Mutations in a minibinder against a bacterial S24/S26 peptidase domain protein

The starting binder covered a mostly helical surface of its target, a bacterial Peptidase S24/S26A/S26B/S26C domain-containing protein. Two helices of the 91-residue minibinder lay across a patch of aliphatic and aromatic side chains mixed with polar and charged ones. All structures and binding effects described here were predicted by computation, and none was measured.

Target sequence: MENFKTLVEEMKLYFNVTSLEMVAEKLGLKKSTAIGWRQRKRISSHAILKFNQLKYKQNNYINSVDKNLQQTEKINNKDTILIPFYKNYYLSSDFINDNNIIKQTIPFNKNELNNMFNLQEFLKMGIITMIGNSMEPTIKEGEMVVFQKDDSSIEGGIYIVEYQKEILIKRLKKRPLCLISDNKEYPIIDIKKSKELKIIGRIIGAYKIDYKKL

Starting binder sequence: SPPKRPISESILAWMARSVELYGLAVGDLRALFDAGDAGGFDETRRELGAVIRETAASFDEIARKYESPTAERYTRQFDRLEREFHVVAAN

The two are predicted to dock like this:
Amino acid sequence: MENFKTLVEEMKLYFNVTSLEMVAEKLGLKKSTAIGWRQRKRISSHAILKFNQLKYKQNNYINSVDKNLQQTEKINNKDTILIPFYKNYYLSSDFINDNNIIKQTIPFNKNELNNMFNLQEFLKMGIITMIGNSMEPTIKEGEMVVFQKDDSSIEGGIYIVEYQKEILIKRLKKRPLCLISDNKEYPIIDIKKSKELKIIGRIIGAYKIDYKKL
Amino acid sequence: SPPKRPISESILAWMARSVELYGLAVGDLRALFDAGDAGGFDETRRELGAVIRETAASFDEIARKYESPTAERYTRQFDRLEREFHVVAAN
């Protein structure tokens, strides 16, 4: 389930436009369609499908990302951190540095993170949504996955890696060097040349948000 | 036998998202029909049909290039939703 505000900002950035009416026009729809979207706080599903197909057909997203999305917190709050959320990480082999990848922030309380994941350091953290089922049952599709950049590799740890220009989330085995999917429908990936494997970050935890509308 | 070409997880992610959105879009089309919104129904049917044709071609390309049980499941789900689309669209 996608948040309306988040999706609208993603589309605005993709099309390099400033209004919902212009988003509708870029999707090949009437500008008046935006009235209904705004009233319902919901983009029509066929419009989202069109957007998804447009993203697939492009080799890259050449839209400018607003780099003035400074941390929305101007207050130096020692108990709160803003963690980058890389919504479309799977569309780029270097999503950390890709200006075309939409990046938001999610606020967390440091004490809650420490309690959840036993963290002592909060630097260089990131969040993605798990795409696909390759790490089930350990990480289910759609779960929010928290990772930390610049972490050292640990035997049997789960990592975001780049291998052969693809972003993968896999369990690392170091002897011999291979990538393991916890879902056994996926084959083990033997790493023939270690320099072709680039570790982006260590997965430190995953969570999901469940809610029921009454 | 030689090993099969692995499918990228980004392609699987795109397939999964497309199936989800397609199911929602067919549901929206049905809701427009049920509400008697003939203009909205006709416009949405045409627009959705065009996107489905493009998506089906992409799914077919993926099926030719890769051997993946997960991709096959998404393709079967897409095919079921395509049949449902045609039933709804015939109204």
């Amino acid at each position: 389930m996608e948040n309306f505000k988040t999706l609208v900002e993603e589309m605005k950035l993709y099309f390099n436009v400033t209004s919902l009416e212009m988003v509708a026009e870029k999707l090949g729809l009437k500008k008046s369609t935006a009235i209904g979207w705004r009233q319902r706080k919901r983009i029509s599903s066929h419009a989202i499908l069109k957007f998804n197909q447009l993203k697939y057909k492009q080799n890259n997203y050449i839209n400018s990302v607003d780099k003035n999305l400074q941390q929305t917190e101007k207050i130096n709050n020692k108990d709160t951190i803003l963690i980058p959320f890389y919504k479309n990480y799977y569309l780029s082999s270097d999503f950390i540095n890709d200006n075309n990848i939409i990046k938001q922030t999610i606020p967390f309380n440091k004490n809650e993170l420490n309690n959840m994941f036993n963290l002592q350091e909060f630097l260089k953290m990131g969040i993605i949504t798990m795409i696909g089922n390759s790490m089930e049952p350990t990480i289910k599709e759609g779960e929010m996955v928290v990772f930390q950049k610049d972490d050292s590799s640990i035997e049997g740890g789960i990592y975001i890696v780049e291998y052969q220009k693809e972003i993968l989330i896999k369990r690392l085995k170091k002897r011999p060097l291979c990538l393991i999917s916890d879902n056994k429908e996926y084959p083990i990936i033997d790493i023939k040349k270690s320099k072709e494997l680039k570790i982006i970050g260590r997965i430190i935890g995953a969570y999901k948000i469940d809610y029921k509308k009454l | 036998s030689p090993p099969k070409r692995p499918i990228s997880e980004s392609i699987l992610a795109w397939m999964a998202r497309s199936v989800e959105l397609y199911g929602l879009a067919v549901g929206d089309l049905r809701a427009l029909f049920d509400a008697g919104d003939a203009g909205g129904f006709d416009e949405t049917r045409r627009e959705l049909g065009a996107v489905i044709r493009e998506t089906a071609a992409s799914f077919d390309e993926i099926a030719r290039k890769y051997e993946s049980p997960t991709a096959e499941r998404y393709t079967r789900q897409f095919d079921r939703l395509e049949r449902e689309f045609h039933v709804v669209a015939a109204n």

1. Trp14Arg, in the binder's first helix, made the modelled interaction weaker than that of the start. The tryptophan had rested against the target's Asn52, Gln53 and Tyr56 and hydrogen-bonded to the Asn52 backbone. With arginine the binder could not be placed reliably, suggesting that a flexible, charged chain was a poor substitute for the ring. Trp14 stayed.

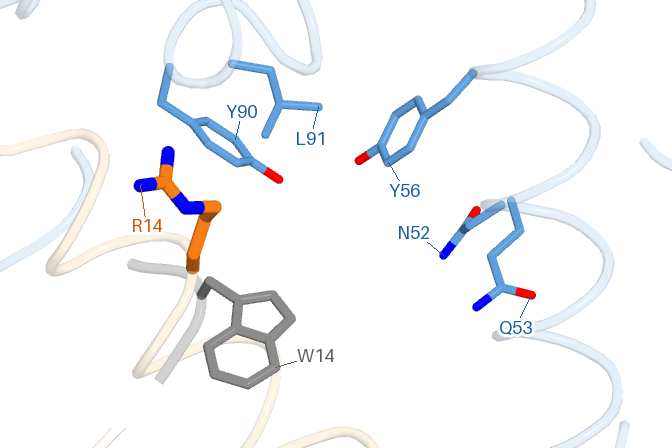
Trp14Arg, with the old side chain in gray, the new one in orange and target residues Asn52, Gln53, Tyr56, Tyr90 and Leu91 in blue. Throughout, dashed lines are the polar contacts of just the one model drawn; the text counts only contacts that most of the models share.

2. Thr55Ser, in the second helix, left the modelled interaction about the same and was not kept. Either hydroxyl hydrogen-bonded to the target's Gln53, so the threonine methyl seemed dispensable. The binder shifted, bringing its Tyr22 against the target's Leu49.

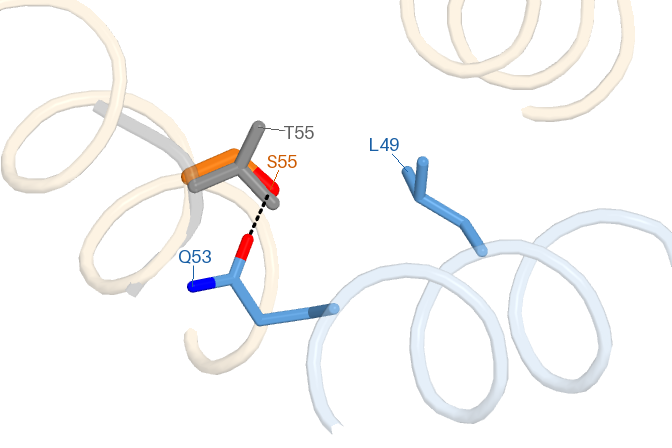
Thr55Ser near target Leu49 and Gln53, with the old binder laid onto the new pose.

3. With Glu9Ala, in the first helix, the modelled interaction got stronger, and this variant became the running best. Neither residue held a steady contact with the target. The binder changed position, but the contacts did not explain the gain.

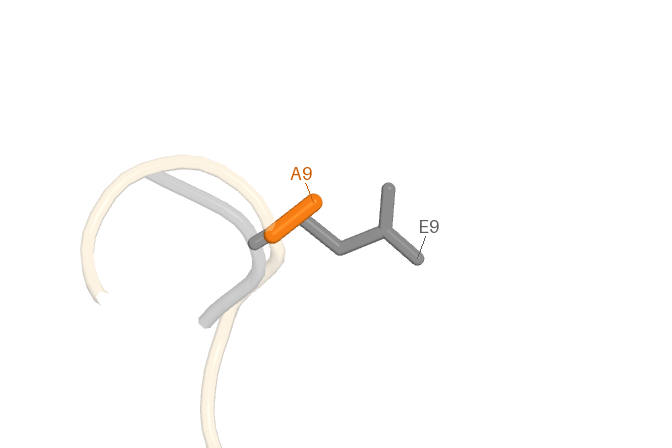
Glu9Ala, with the old binder laid onto the new pose and no target residue near enough to draw.

4. This step paired Ile62Lys in the second helix with Tyr66Asp in a loop, and the modelled interaction weakened. Ile62 had leaned on the target's Tyr56, whereas Tyr66 had no lasting partner. The variant's placement was uncertain. Losing a nonpolar contact was a plausible cause, although the two effects could not be separated. Both mutations were dropped.

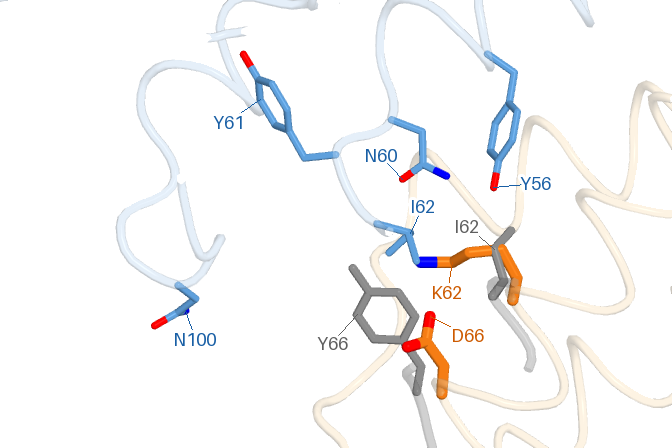
Ile62Lys and Tyr66Asp, with target residues including Tyr56, Asn60 and Tyr61.

5. Leu21Lys, in the first helix, gave a far weaker modelled interaction and was discarded. The leucine had nestled against the target's Ile48 and Leu49, and no dependable binding arrangement emerged with lysine. Burying a charge against those hydrophobic side chains was probably too costly.

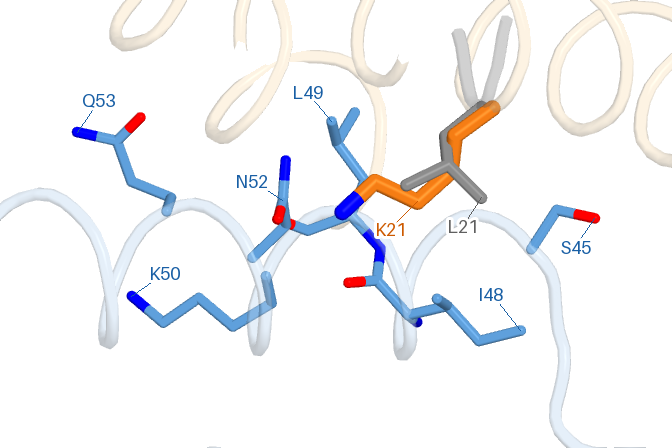
Leu21Lys laid onto the earlier pose, with target residues including Ile48, Leu49 and Asn52.

6. The modelled interaction grew stronger with Tyr22Leu, also in the first helix. Tyrosine had only grazed the target's Leu49, while leucine packed against it. The branched aliphatic chain apparently fitted this hydrophobic spot better, and Leu22 joined the running best.

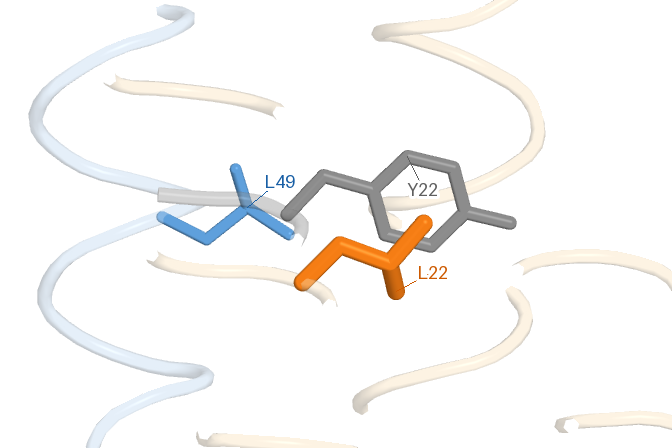
Tyr22Leu beside target Leu49.

7. Trp14Tyr and Val51Lys together made the modelled interaction far weaker. Trp14 had covered the target's Asn52, Gln53 and Tyr56, and Val51, in the second helix, had sat against the target's Leu49 and Lys50. The variant could not be positioned with confidence. A lysine facing both a leucine and another positive charge may have been unfavorable, but neither mutation was tested alone. Neither was kept.

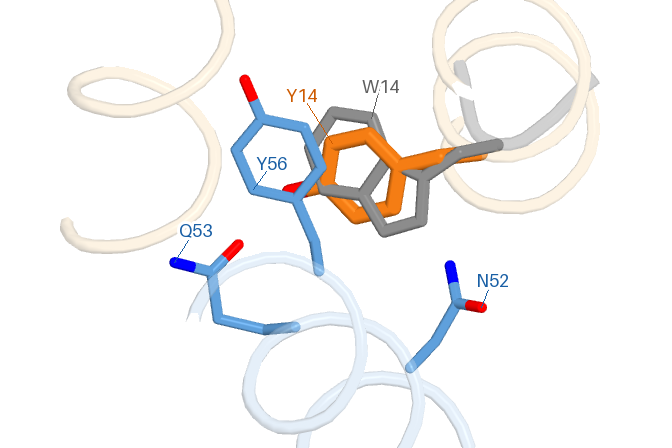
Trp14Tyr laid onto the earlier pose, beside target Asn52, Gln53 and Tyr56.

8. A far weaker modelled interaction followed Ala25Glu in the first helix. The alanine methyl had fitted against the target's Ser45 and His46, and glutamate left the binder without a reliable pose. The site likely had little room for a long, charged side chain, and Ala25 stayed.

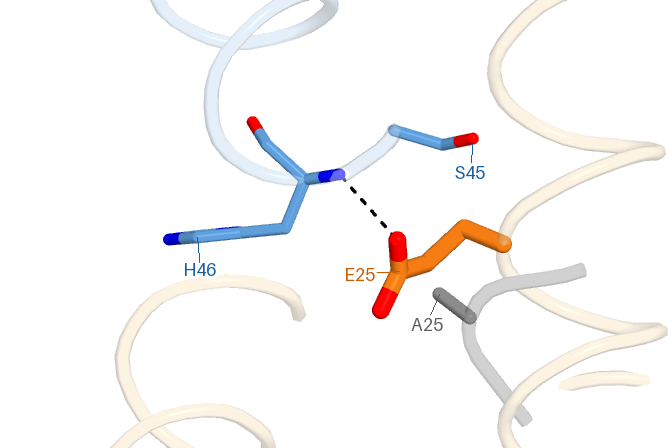
Ala25Glu beside target Ser45 and His46.

9. Glu47Tyr, in the second helix, strengthened the modelled interaction and was carried forward. Glutamate had touched the target's Leu29 and hydrogen-bonded to His46. Tyrosine lay against the target's Leu27, Leu29, His46 and Lys50 and hydrogen-bonded to the Leu27 backbone. This broader fit seemed to outweigh a lost contact between the binder's Leu48 and the target's His46.

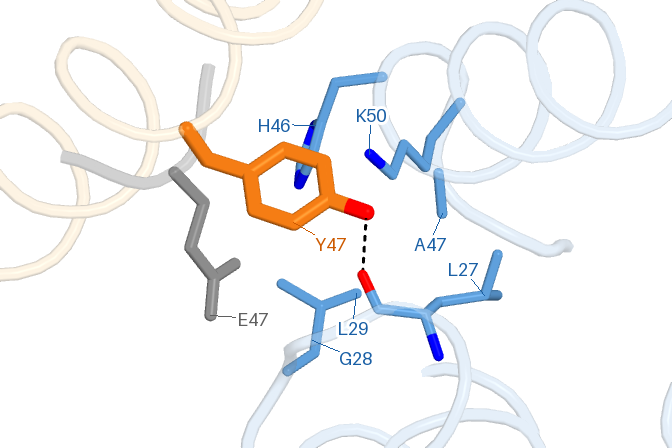
Glu47Tyr among target residues including Leu27, Leu29, His46 and Lys50.

10. After Glu61Asp, in the second helix, the modelled interaction was essentially unchanged. Glutamate had hydrogen-bonded to the target's Asn60, while the shorter aspartate merely brushed that residue and Tyr56. The bond appeared to matter little, and the running best kept Glu61.

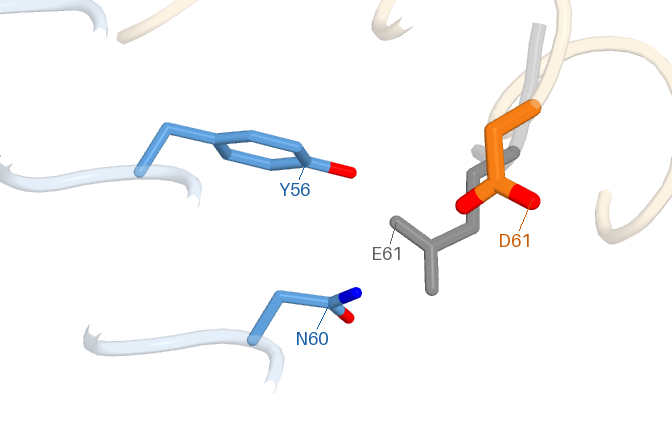
Glu61Asp near target Tyr56 and Asn60.

11. Combining Arg5Lys, in a loop, with the reversal Tyr47Glu weakened the modelled interaction. Arg5 had been near the target's like-charged Lys67, and Lys5 had no steady contact. The binder shifted, its Glu47 and Leu48 regained their earlier contacts, and the tyrosine's contacts with target Leu27 and Lys50 disappeared. Step 9 pointed to the reversal as the likelier cause. Both mutations were set aside.

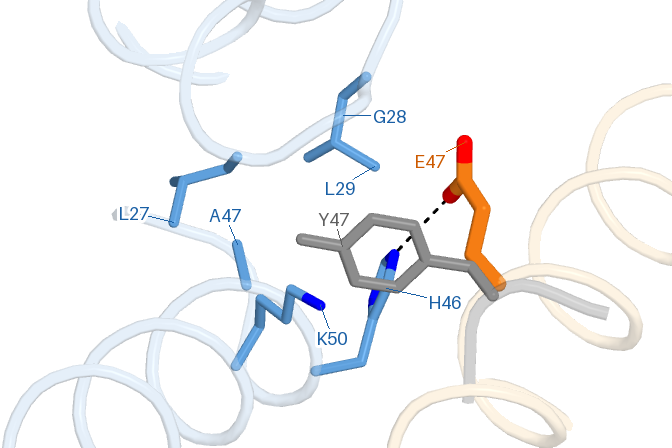
Tyr47Glu among target residues including Leu27, Leu29, His46 and Lys50.

12. Ala9Gln and Trp14Phe, both in the first helix, produced a stronger modelled interaction. Unlike alanine, Gln9 reached the target, touching Ile131 and Ile169, hydrogen-bonding to the Ile131 backbone and pairing backbone to backbone with Ile167. Trp14 had by then packed only against target Tyr56, with a bond to the Asn52 backbone. Phe14 covered Asn52, Gln53 and Tyr56 and bonded to Asn52 through its own backbone. As the binder shifted, its Arg5 formed a salt bridge with target Glu166, and its Pro6 met target Tyr163 and Leu168. Both mutations entered the running best, with their separate contributions unknown.

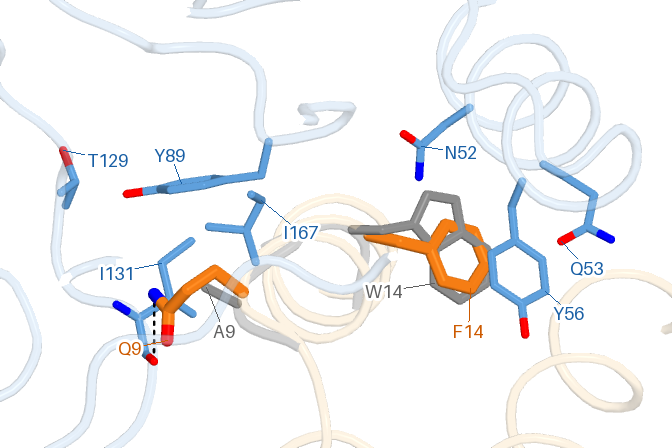
Ala9Gln and Trp14Phe near target Asn52, Tyr56, Ile131 and Ile167, with the old binder laid onto the new pose.

13. Tyr74Arg, in the third helix, made no clear difference to the modelled interaction and was not adopted. Tyrosine had hydrogen-bonded to target Glu141, while arginine found no steady partner. The binder moved, losing the new Arg5 and Pro6 contacts, but a salt bridge from its Glu43 to target Lys30 may have compensated.

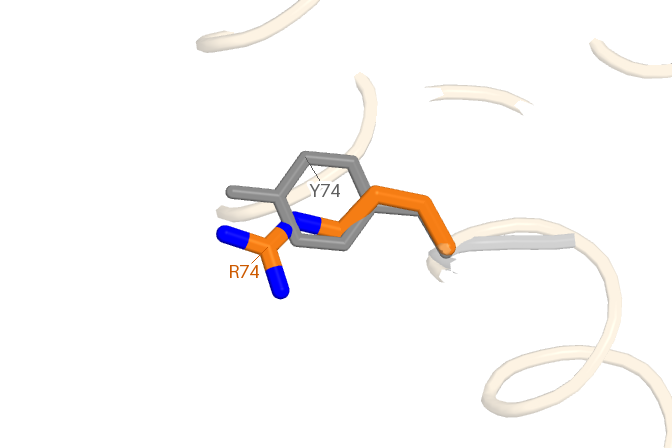
Tyr74Arg, with the old binder laid onto the new pose and no target residue near enough to draw.

14. The modelled interaction became far weaker with Gln9Tyr, so Gln9 stayed. Tyrosine retained contact with the target's Ile131, Ile167 and Ile169 and added Leu91, Ile128 and Thr129. Its side chain bonded to the backbone of Thr129 instead of Ile131. That exchange or the ring's bulk may have hurt, but the contacts did not explain so large a loss.

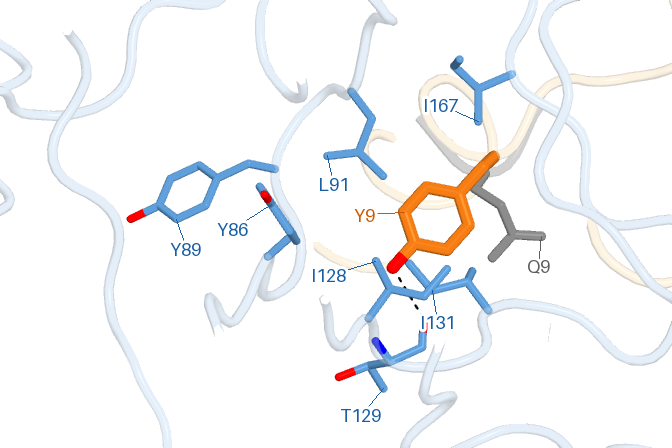
Gln9Tyr among target residues including Leu91, Thr129, Ile131 and Ile167.

15. Arg17Tyr, in the first helix, greatly weakened the modelled interaction and was rejected. Arginine had formed a salt bridge with the target's Glu2 and rested on Asn52. Tyrosine touched the target's Met1, Ile48 and Asn52, and the binder gained contacts elsewhere with target Tyr56 and Glu166. These apparently could not replace the charge pair.

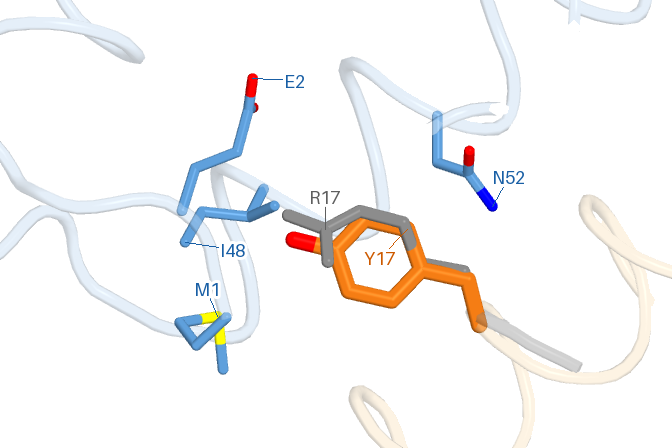
Arg17Tyr beside target Met1, Glu2, Ile48 and Asn52.

16. With Leu24Pro, in the first helix, the modelled interaction held about level, and the running best was unchanged. Leucine had skimmed the target's Met1 and Ser45, and proline skimmed only Ser45. Binder Glu43 gained a salt bridge to target Lys30 while binder Leu22 lost its contact with Leu49, changes that perhaps cancelled.

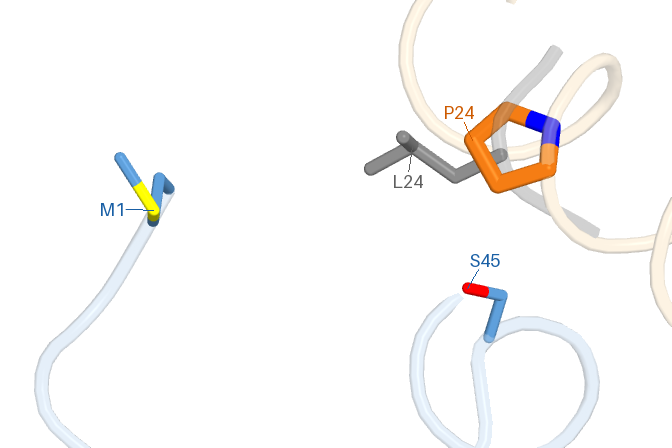
Leu24Pro near target Met1 and Ser45.

The best design overall came from step 12. It differed from the start by Glu9Gln, Trp14Phe, Tyr22Leu and Glu47Tyr, with a far stronger modelled interaction and a confidently predicted interface.

Final binder sequence: SPPKRPISQSILAFMARSVELLGLAVGDLRALFDAGDAGGFDETRRYLGAVIRETAASFDEIARKYESPTAERYTRQFDRLEREFHVVAAN

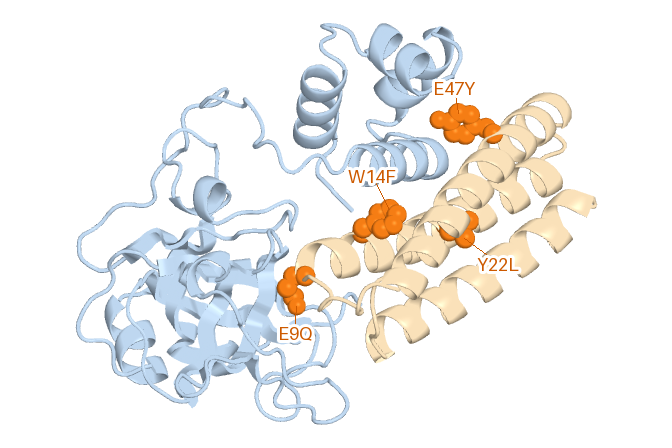
The final complex, with the target in pale blue, the binder in pale orange and the side chains that differ from the start as orange spheres.

The predictions favored a hydrophobic center over the target's Ile48 and Leu49, supplied by binder Leu21, Leu22 and Val51, with a small Ala25 facing target Ser45 and His46. Aromatic binder residues suited the flanks: Tyr47 against target Leu27, Leu29, His46 and Lys50, and Phe14 against Asn52, Gln53 and Tyr56. Phe14 was favored together with Gln9, which reached a second patch around target Ile131 and Ile167. Among polar contacts, the predictions favored keeping binder Arg17 opposite target Glu2 and accepted either threonine or serine at position 55. Binder positions 24, 61 and 74 tolerated the substitutions tried. The predictions argued against charges at binder positions 14, 21 and 25, less certainly at 51 and 62, and against tyrosine at 9 or 17, even though it touched more of the target.